# Mutating an antibody Fv against a Ditylenchus glutathione transferase

The starting design is an antibody Fv set against a largely helical face of glutathione transferase from *Ditylenchus*. All structures are computed, and every effect on binding is a judgement from a modelled interface rather than a measurement.

Target: MRARTGLAGKDDWEQAKVDEFADFHKDVQSKFHDFIFPADMAKSPEMASGAMKVAEEMFPYYERQLNTSADSGLLFPSITWADFAVADFFETIQQAYPIMWAGFPKLEEYRNKVHSLPQLSGYLHQRKVTPN

Starting design: VH: DVQLQESGPSLVKPSQTLSLTCSVTGDSVTSGSWSWIRKFPGNRLEYMGFVDFSGDTYYNPSLKSRISITRDTSKNQYYLDLNSVTTEDTATYYCANKRLDYWGQGTLVTVSA VL: DIVLTQSPATLSVTPGNSVSLSCRASQSVDFLLHWYQQKSHESPRLLIKYASLLESGIPSRFSGSGSGTDFTLSINSVETEDFGMYFCQQSLSNPYTFGGGTKLEIK

Predicted structure:
Amino acid sequence: MRARTGLAGKDDWEQAKVDEFADFHKDVQSKFHDFIFPADMAKSPEMASGAMKVAEEMFPYYERQLNTSADSGLLFPSITWADFAVADFFETIQQAYPIMWAGFPKLEEYRNKVHSLPQLSGYLHQRKVTPN
Amino acid sequence: DVQLQESGPSLVKPSQTLSLTCSVTGDSVTSGSWSWIRKFPGNRLEYMGFVDFSGDTYYNPSLKSRISITRDTSKNQYYLDLNSVTTEDTATYYCANKRLDYWGQGTLVTVSA
Amino acid sequence: DIVLTQSPATLSVTPGNSVSLSCRASQSVDFLLHWYQQKSHESPRLLIKYASLLESGIPSRFSGSGSGTDFTLSINSVETEDFGMYFCQQSLSNPYTFGGGTKLEIK
């Protein structure tokens, strides 16, 4: 799927790095799962503090990846599906724990940048028309 | 683990620039965000500022144009420059990561004529 | 700047007894409040992050609570190694600020 969408990366090396980063991203989502879901769950101060601890452990890896591709302001030199997957997850974090961005202003900027990209609507359109 | 160590002069004359070095081991200076904190006589702590992973700086407004925090990636060090010092800048200076869970041992800098 | 006011300034305690240290913020810092210990001739050591999260390697007799403007560091059954200075610090907004400290000393 990812290798055939034009958002997988420019070459075999970049595609492999995108796939490796996707595995990291799934681990982050897993560590956050019980702090966020079910979506209507009341969030206690203790849950908020716990979510921030996960962010402190894991979010620096997003920052390091952005720094390796600073010229693009994206996770990789070209836009990839990883940018949309990560920005979508960061929006979920925003809805659950808006205070979290006080510690990660560059990731907040990144989320906002990706959500403003015209390629996002194209990505969402392709995803919706794919039969499940 | 990350280790931090301050180095620099222990005595600086008024109006001069206080220049300190923090040597970082166990992490790359470009993979983290790095701070300077000082403790005045009387146990008052002041967060001076930090340089983030991308090289952008965030300074305490009370220090405005007097402070500069820079990095040297080849030496894995970051620096504090505080210009136009007065005796009120006498303090123990600490380097630390931005989240303040790793600290150097601190270095006392006295500003005196 | 967000001002953090710690009280009491000095707290005398007999080892084995429990104590609580207060930190009050001039405006809400949500849960972005942290606690540090500094013993004589040492660097500060992080004890509690985000009001209530105990750092790795810190004894479980330390605990933190509170949110918004009122925060408490508690030490259950104080030990002789616990004497020293305690500081709170907020990380909501620049500049980050510290409280004035509480000195914990033997009674």
């Amino acid at each position: 799927m990812r290798a055939r969408t034009g958002l997988a990366g420019k070459d075999d090396w970049e595609q492999a790095k995108v796939d490796e980063f996707a595995d990291f991203h799934k681990d982050v989502q897993s560590k956050f799962h019980d702090f966020i879901f079910p979506a209507d769950m009341a969030k206690s101060p203790e849950m908020a503090s716990g979510a921030m601890k996960v962010a402190e452990e894991m979010f620096p890896y997003y920052e390091r990846q952005l720094n390796t591709s600073a010229d693009s302001g994206l996770l990789f030199p070209s836009i990839t599906w990883a940018d949309f997957a990560v920005a979508d997850f960061f929006e979920t974090i925003q809805q659950a724990y808006p205070i979290m961005w006080a510690g990660f202003p560059k990731l907040e900027e990144y989320r906002n940048k990706v959500h403003s990209l015209p390629q996002l609507s194209g990505y969402l359109h392709q995803r919706k028309v794919t039969p499940n | 683990d990350v280790q931090l160590q301050e180095s620099g002069p222990s005595l600086v004359k008024p109006s001069q620039t206080l220049s300190l070095t923090c040597s970082v081991t166990g992490d790359s200076v470009t993979s983290g965000s790095w701070s300077w904190i000082r403790k005045f006589p009387g146990n008052r702590l002041e967060y001076m500022g930090f340089v983030d992973f991308s090289g952008d700086t965030y300074y305490n407004p009370s220090l405005k144009s007097r402070i500069s925090i820079t990095r040297d990636t080849s030496k894995n060090q970051y620096y504090l420059d505080l210009n136009s010092v007065t005796t009120e800048d006498t303090a123990t200076y600490y380097c630390a990561n931005k989240r303040l869970d790793y600290w150097g041992q601190g270095t006392l800098v006295t500003v005196s004529a | 700047d967000i001002v953090l006011t710690q009280s009491p300034a000095t707290l005398s305690v007999t080892p084995g007894n429990s104590v609580s240290l207060s930190c009050r913020a001039s405006q809400s810092v949500d849960f972005l409040l942290h606690w540090y210990q500094q013993k004589s001739h040492e660097s500060p050591r992080l004890l509690i992050k985000y009001a209530s999260l105990l750092e790795s390697g810190i004894p479980s007799r330390f605990s933190g609570s509170g949110s918004g403007t009122d925060f408490t560091l508690s030490i259950n059954s104080v030990e002789t190694e616990d004497f020293g200075m305690y500081f709170c610090q907020q990380s909501l907004s620049n500049p980050y600020t510290f409280g004035g400290g509480t000195k914990l000393e033997i009674k």

Numbering runs sequentially along each chain. Light-chain F31, L32 and Y50 cover a nonpolar patch around the target's M52 and I99, and light-chain K49 pairs with target E56. Heavy-chain D52, S54 and D56 converge on target K106, with heavy-chain F53 alongside. Each mutant is compared with the template, the best design so far.

## 1. Light-chain S52Y

As a result of light-chain S52Y, predicted affinity rises. The CDR-L2 serine only grazes target S49, whereas tyrosine reaches P45 and E46, and light-chain S67 also meets P45. The ring probably helps by covering more of this helix. The mutant becomes the template.

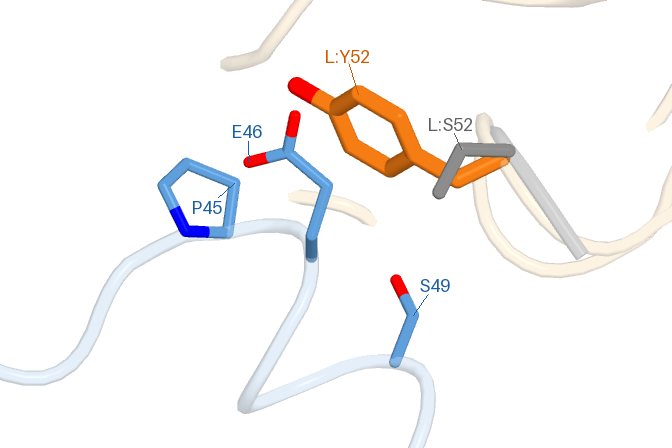
Light-chain S52Y beside target P45, E46 and S49, with the old side chain gray, the new one orange and target residues blue. Throughout, dashed lines are the polar contacts of just the one model drawn; the discussion ignores those that don't recur across predictions.

## 2. Heavy-chain K98L with light-chain F31P/K49P/L92R

If the binder takes on these mutations, its engagement will likely be severely impaired. The pose changes. Light-chain P31 retains target I99 and reaches A102 but gives up A48, S49 and M52. Light-chain P49 cannot form the E56 salt bridge, while light-chain R92 and heavy-chain L98 find no lasting partner. Packing and charge pairing suffer together, so the template stands.

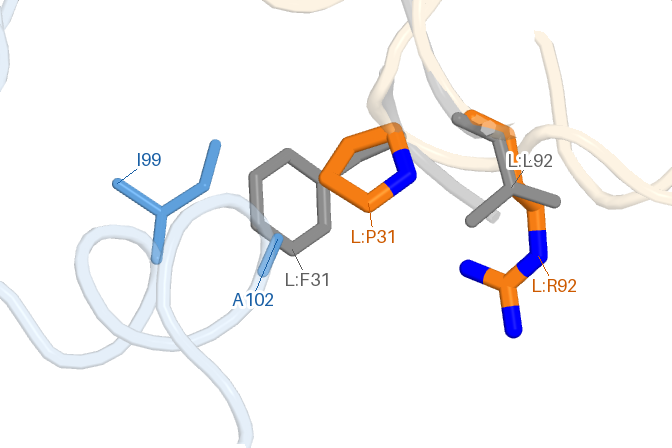
Light-chain F31P/L92R near target I99 and A102, with the old binder laid onto the new pose.

## 3. Heavy-chain S33E with light-chain L53I

When these mutations are introduced, the modelled complex is tighter. Light-chain I53 meets target S49 and K53 just as leucine does. Heavy-chain E33 replaces a non-contacting serine and brings a like charge near target E63, while light-chain L92 leaves I99. The contacts do not explain the gain. Both mutations are carried forward.

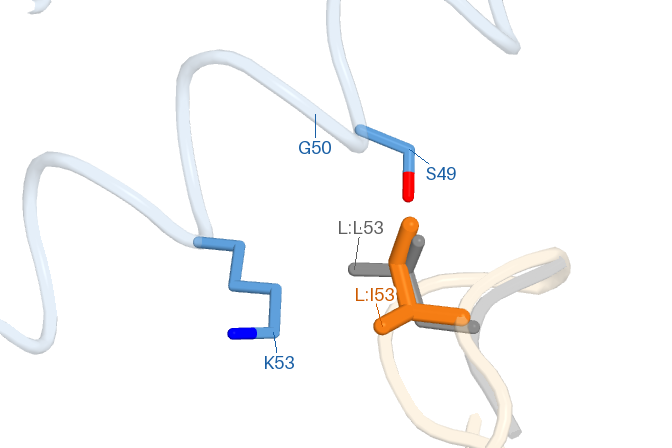
Light-chain L53I beside target S49, G50 and K53.

## 4. Light-chain K49R/Y52I

Predicted affinity after light-chain K49R/Y52I is greatly reduced. Arginine preserves the salt bridge to target E56 but approaches the positive K53, which now pairs with light-chain E55. Isoleucine keeps target E46 and S49, but P45 loses both this residue and light-chain S67. Repulsion, lost coverage or both may be responsible, and neither mutation is kept.

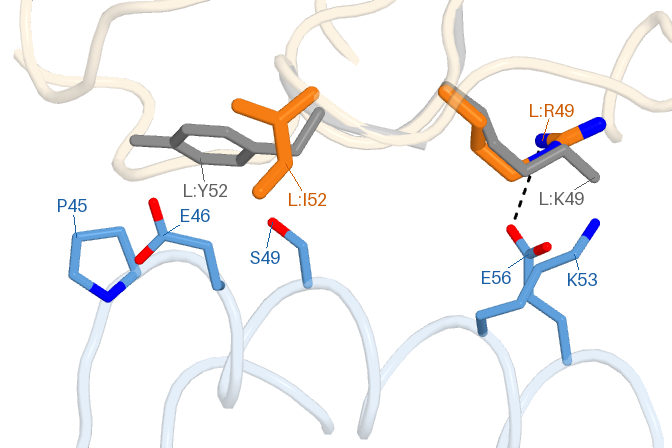
Light-chain K49R/Y52I with target P45, E46, S49, K53 and E56.

## 5. Heavy-chain V29I/D101S with light-chain L32F/N94L

Carrying these mutations, the complex is predicted to be more stable than the template. Light-chain L32 touches only target I99, whereas phenylalanine spans M52, I99 and A102. The other mutated positions make no steady contact before or after. Heavy-chain S31 now rests against target R64, and light-chain L92 returns to I99. Fuller nonpolar burial by F32 is a plausible cause, though it is not tested alone. This mutant becomes the template.

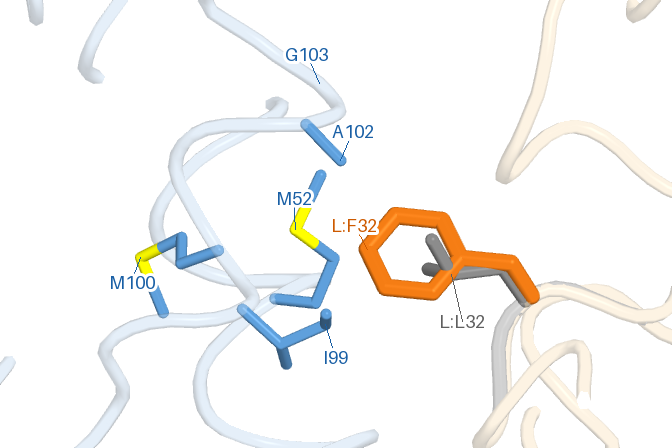
Light-chain L32F among target M52, I99, M100, A102 and G103.

## 6. Heavy-chain F53I with light-chain D30Y/F32M/I53L

For the modelled complex, this combination is strongly affinity-reducing. Heavy-chain I53 touches target R64 and N67 but loses E63, K106 and the backbone hydrogen bond to N67. Light-chain M32 retains only target M52, while light-chain positions 30 and 53 keep their partners. The salt bridge from heavy-chain R99 to target E56 also disappears. Removing rings from both chains probably thins the interface, and the template stays.

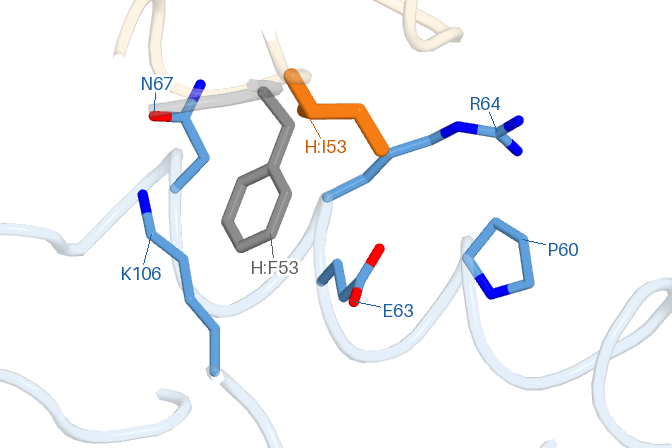
Heavy-chain F53I near target P60, E63, R64, N67 and K106.

## 7. Heavy-chain S31Q/F53L with light-chain D30G/F31L

As a result of these mutations, computed affinity falls. Light-chain G30 and L31 both leave target I99, and L31 meets only P45 and A48. Heavy-chain L53 touches target E63 and R64 but abandons N67 and K106, and heavy-chain S54 loses its hydrogen bond to K106. Heavy-chain Q31 preserves the R64 contacts. Leucine seems a poor substitute for either phenylalanine, although the effects cannot be separated. The mutant is set aside.

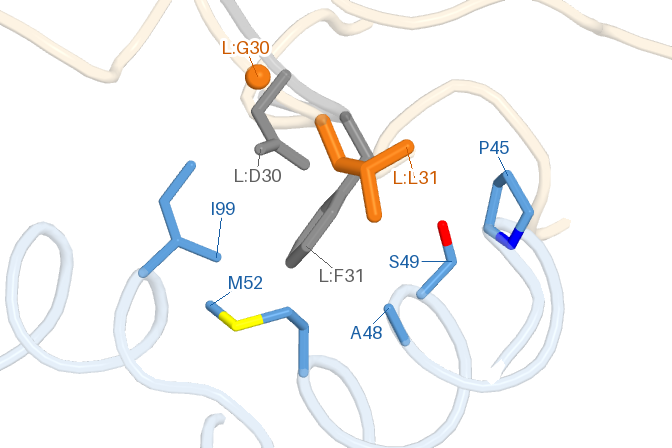
Light-chain D30G/F31L with target P45, A48, S49, M52 and I99.

## 8. Light-chain Y50H

If the binder takes on light-chain Y50H, its engagement will likely be impaired. Histidine keeps tyrosine's contacts with target S49, M52 and E56, hydrogen bonds included. Elsewhere, heavy-chain F53 shifts from target K106 toward P60 and R64, and heavy-chain S31 loses its packing against R64. The local contacts leave the loss unexplained, though the smaller, more polar ring may cover M52 less well. Tyrosine stays.

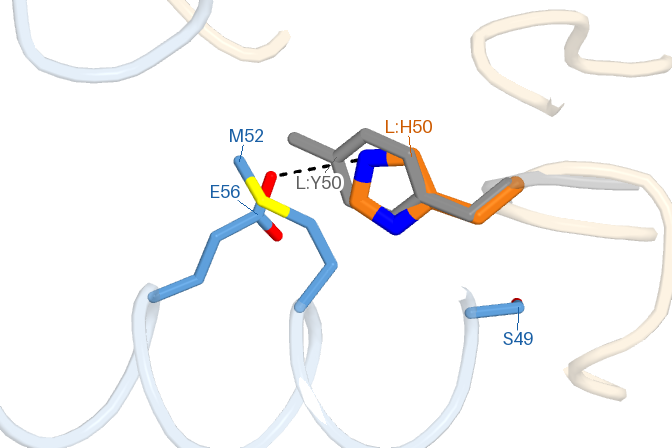
Light-chain Y50H beside target S49, M52 and E56.

## 9. Heavy-chain F53Y/R99L with light-chain Y50F/L92T

When these mutations are introduced, the predicted complex is far weaker, and no reliable binding arrangement emerges. In the template, heavy-chain R99 forms a salt bridge with target E56 and a hydrogen bond to the G103 backbone, while light-chain Y50 also hydrogen-bonds to E56. Leucine and phenylalanine lack the necessary polar groups, which may leave that carboxylate poorly partnered. The other mutations could contribute, and none is kept.

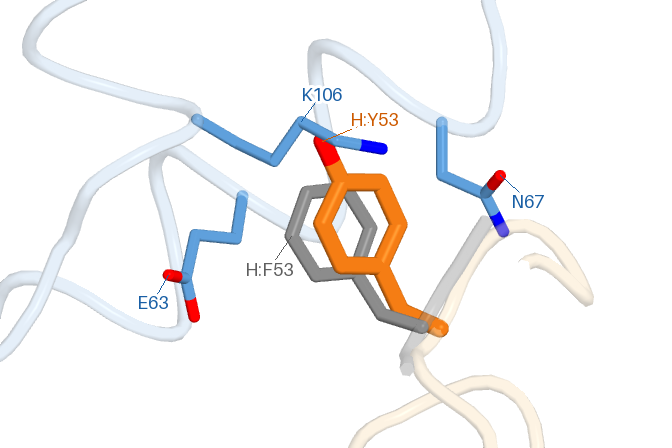
Heavy-chain F53Y near target E63, N67 and K106, with the mutant laid onto the earlier pose.

## 10. Heavy-chain G32D

Predicted affinity after heavy-chain G32D is essentially unchanged. Neither residue holds a contact with the target. Nearby, heavy-chain F53 trades packing against target N67 and K106 for P60 and R64, heavy-chain S54 gains a hydrogen bond to N67, and heavy-chain S31 loses packing against R64. These exchanges may roughly cancel, and the template is retained.

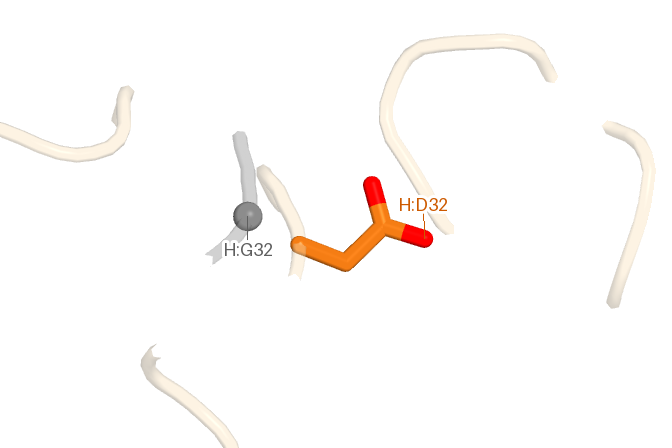
Heavy-chain G32D, with no target residue close enough to be drawn.

## 11. Heavy-chain S54I with light-chain F31W

Carrying these mutations, the modelled complex appears much less stable than the template, and its placement is uncertain. Isoleucine lacks the hydroxyl that bonds to target K106. Tryptophan may be too bulky for the space phenylalanine occupies among target A48, S49, M52 and I99. Either could account for the loss, and both are dropped.

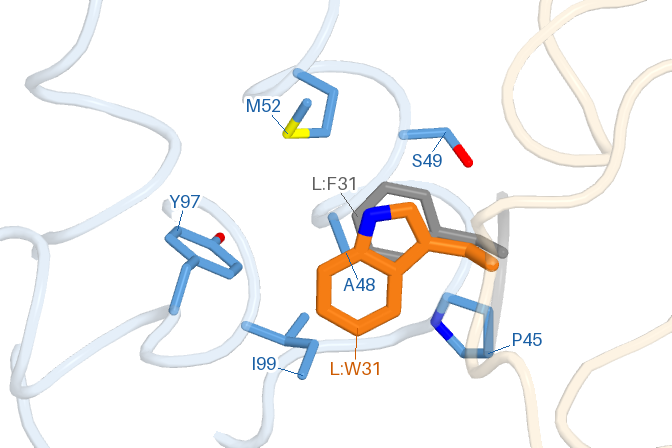
Light-chain F31W with target P45, A48, S49, M52, Y97 and I99.

## 12. Heavy-chain S31D/D52G with light-chain D30S/Y50R

For the modelled complex, this combination sharply reduces affinity and leaves no dependable pose. Heavy-chain D52G removes a salt-bridge partner of target K106, and light-chain Y50R replaces the ring over target M52 with a flexible, charged side chain. These are plausible causes, though the mutations facing target R64 and I99 may also matter. The template stands.

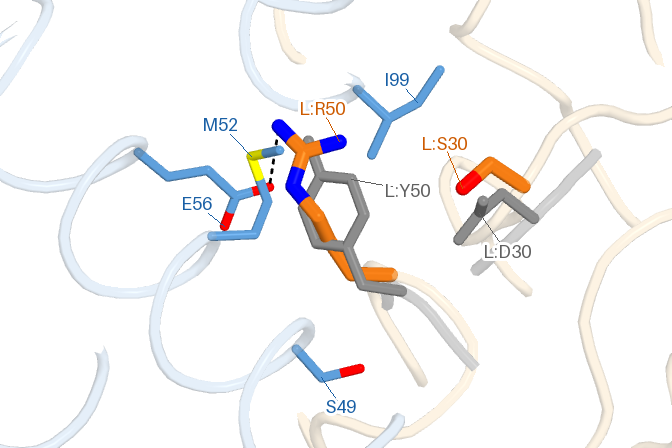
Light-chain D30S/Y50R near target S49, M52, E56 and I99.

## 13. Light-chain F31W/Y50I/Y52D/L92I

As a result of these mutations, predicted affinity drops steeply, and the binder cannot be placed with confidence. The tyrosines covering target P45, E46, S49, M52 and E56 are removed, and aspartate could repel E46. Tryptophan may again crowd the patch around I99, which light-chain L92 also touches in the template. No single cause can be assigned, and the mutant is discarded.

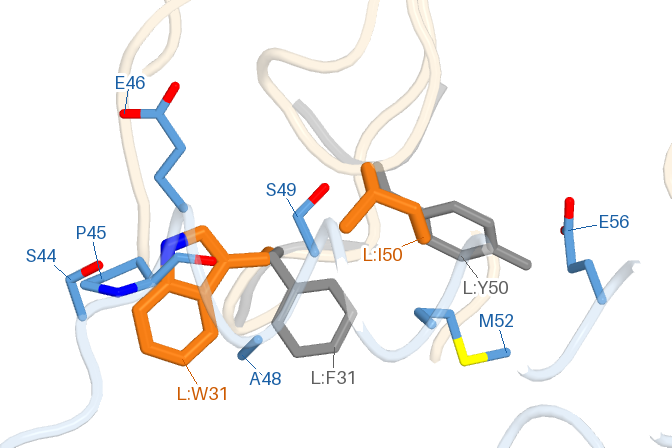
Light-chain F31W/Y50I near target P45, A48, S49, M52 and E56, with the mutant laid onto the earlier pose.

## 14. Heavy-chain F53Q with light-chain D30Y/F32I/I53Q

If the binder takes on these mutations, its engagement will likely be impaired. Heavy-chain Q53 hydrogen-bonds to target N67 but loses the ring's packing, and heavy-chain S31 leaves R64. Light-chain I32 keeps only target I99, which light-chain Y30 still touches and L92 leaves. Light-chain Q53 adds a hydrogen bond to target S49, and light-chain E55 pairs with K53. The new polar contacts apparently fail to offset the lost packing, so the template stays.

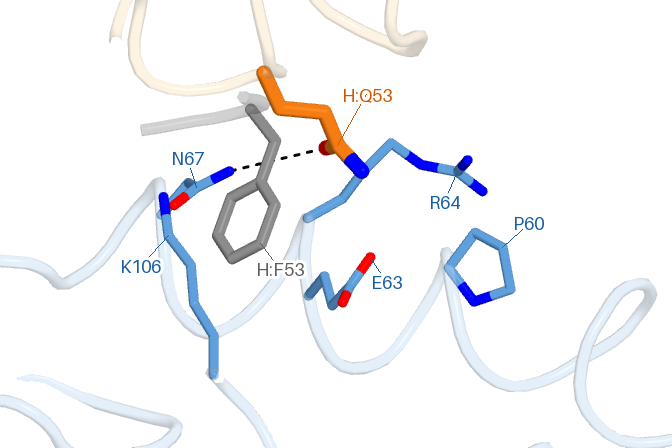
Heavy-chain F53Q near target P60, E63, R64, N67 and K106.

## What the predictions favor

Mutant 5 is the best design overall, predicted to bind far better than the start through a confidently modelled interface. It carries heavy-chain V29I/S33E/D101S and light-chain L32F/S52Y/L53I/N94L.

Final design: VH: DVQLQESGPSLVKPSQTLSLTCSVTGDSITSGEWSWIRKFPGNRLEYMGFVDFSGDTYYNPSLKSRISITRDTSKNQYYLDLNSVTTEDTATYYCANKRLSYWGQGTLVTVSA VL: DIVLTQSPATLSVTPGNSVSLSCRASQSVDFFLHWYQQKSHESPRLLIKYAYILESGIPSRFSGSGSGTDFTLSINSVETEDFGMYFCQQSLSLPYTFGGGTKLEIK

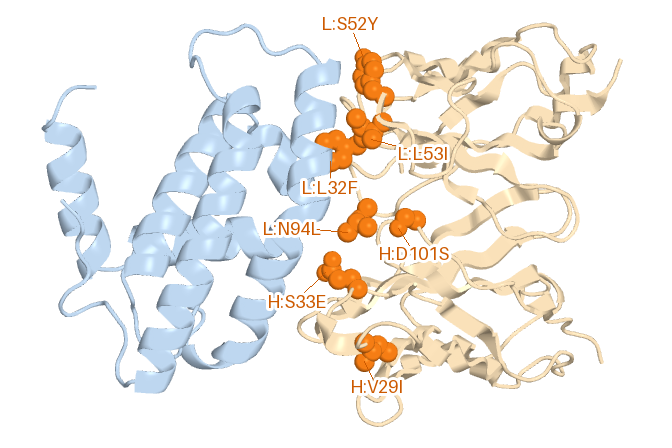
The whole final complex, with the target pale blue, the binder pale orange and side chains that differ from the start as orange spheres.

The predictions favor broad aromatic coverage: light-chain F31 and F32 over target M52 and I99, light-chain Y50 across S49, M52 and E56, light-chain Y52 against P45, and heavy-chain F53 along E63, N67 and K106. Only the two tyrosines are supported by single mutations. Around these rings, the predictions favor complementary polar groups, with light-chain K49 and heavy-chain R99 at target E56, and heavy-chain D52, S54 and D56 at target K106.

The changes to avoid, judged mostly from combined mutations, are shrinking these rings, enlarging light-chain F31 to tryptophan, and stripping target E56 or K106 of its polar partners.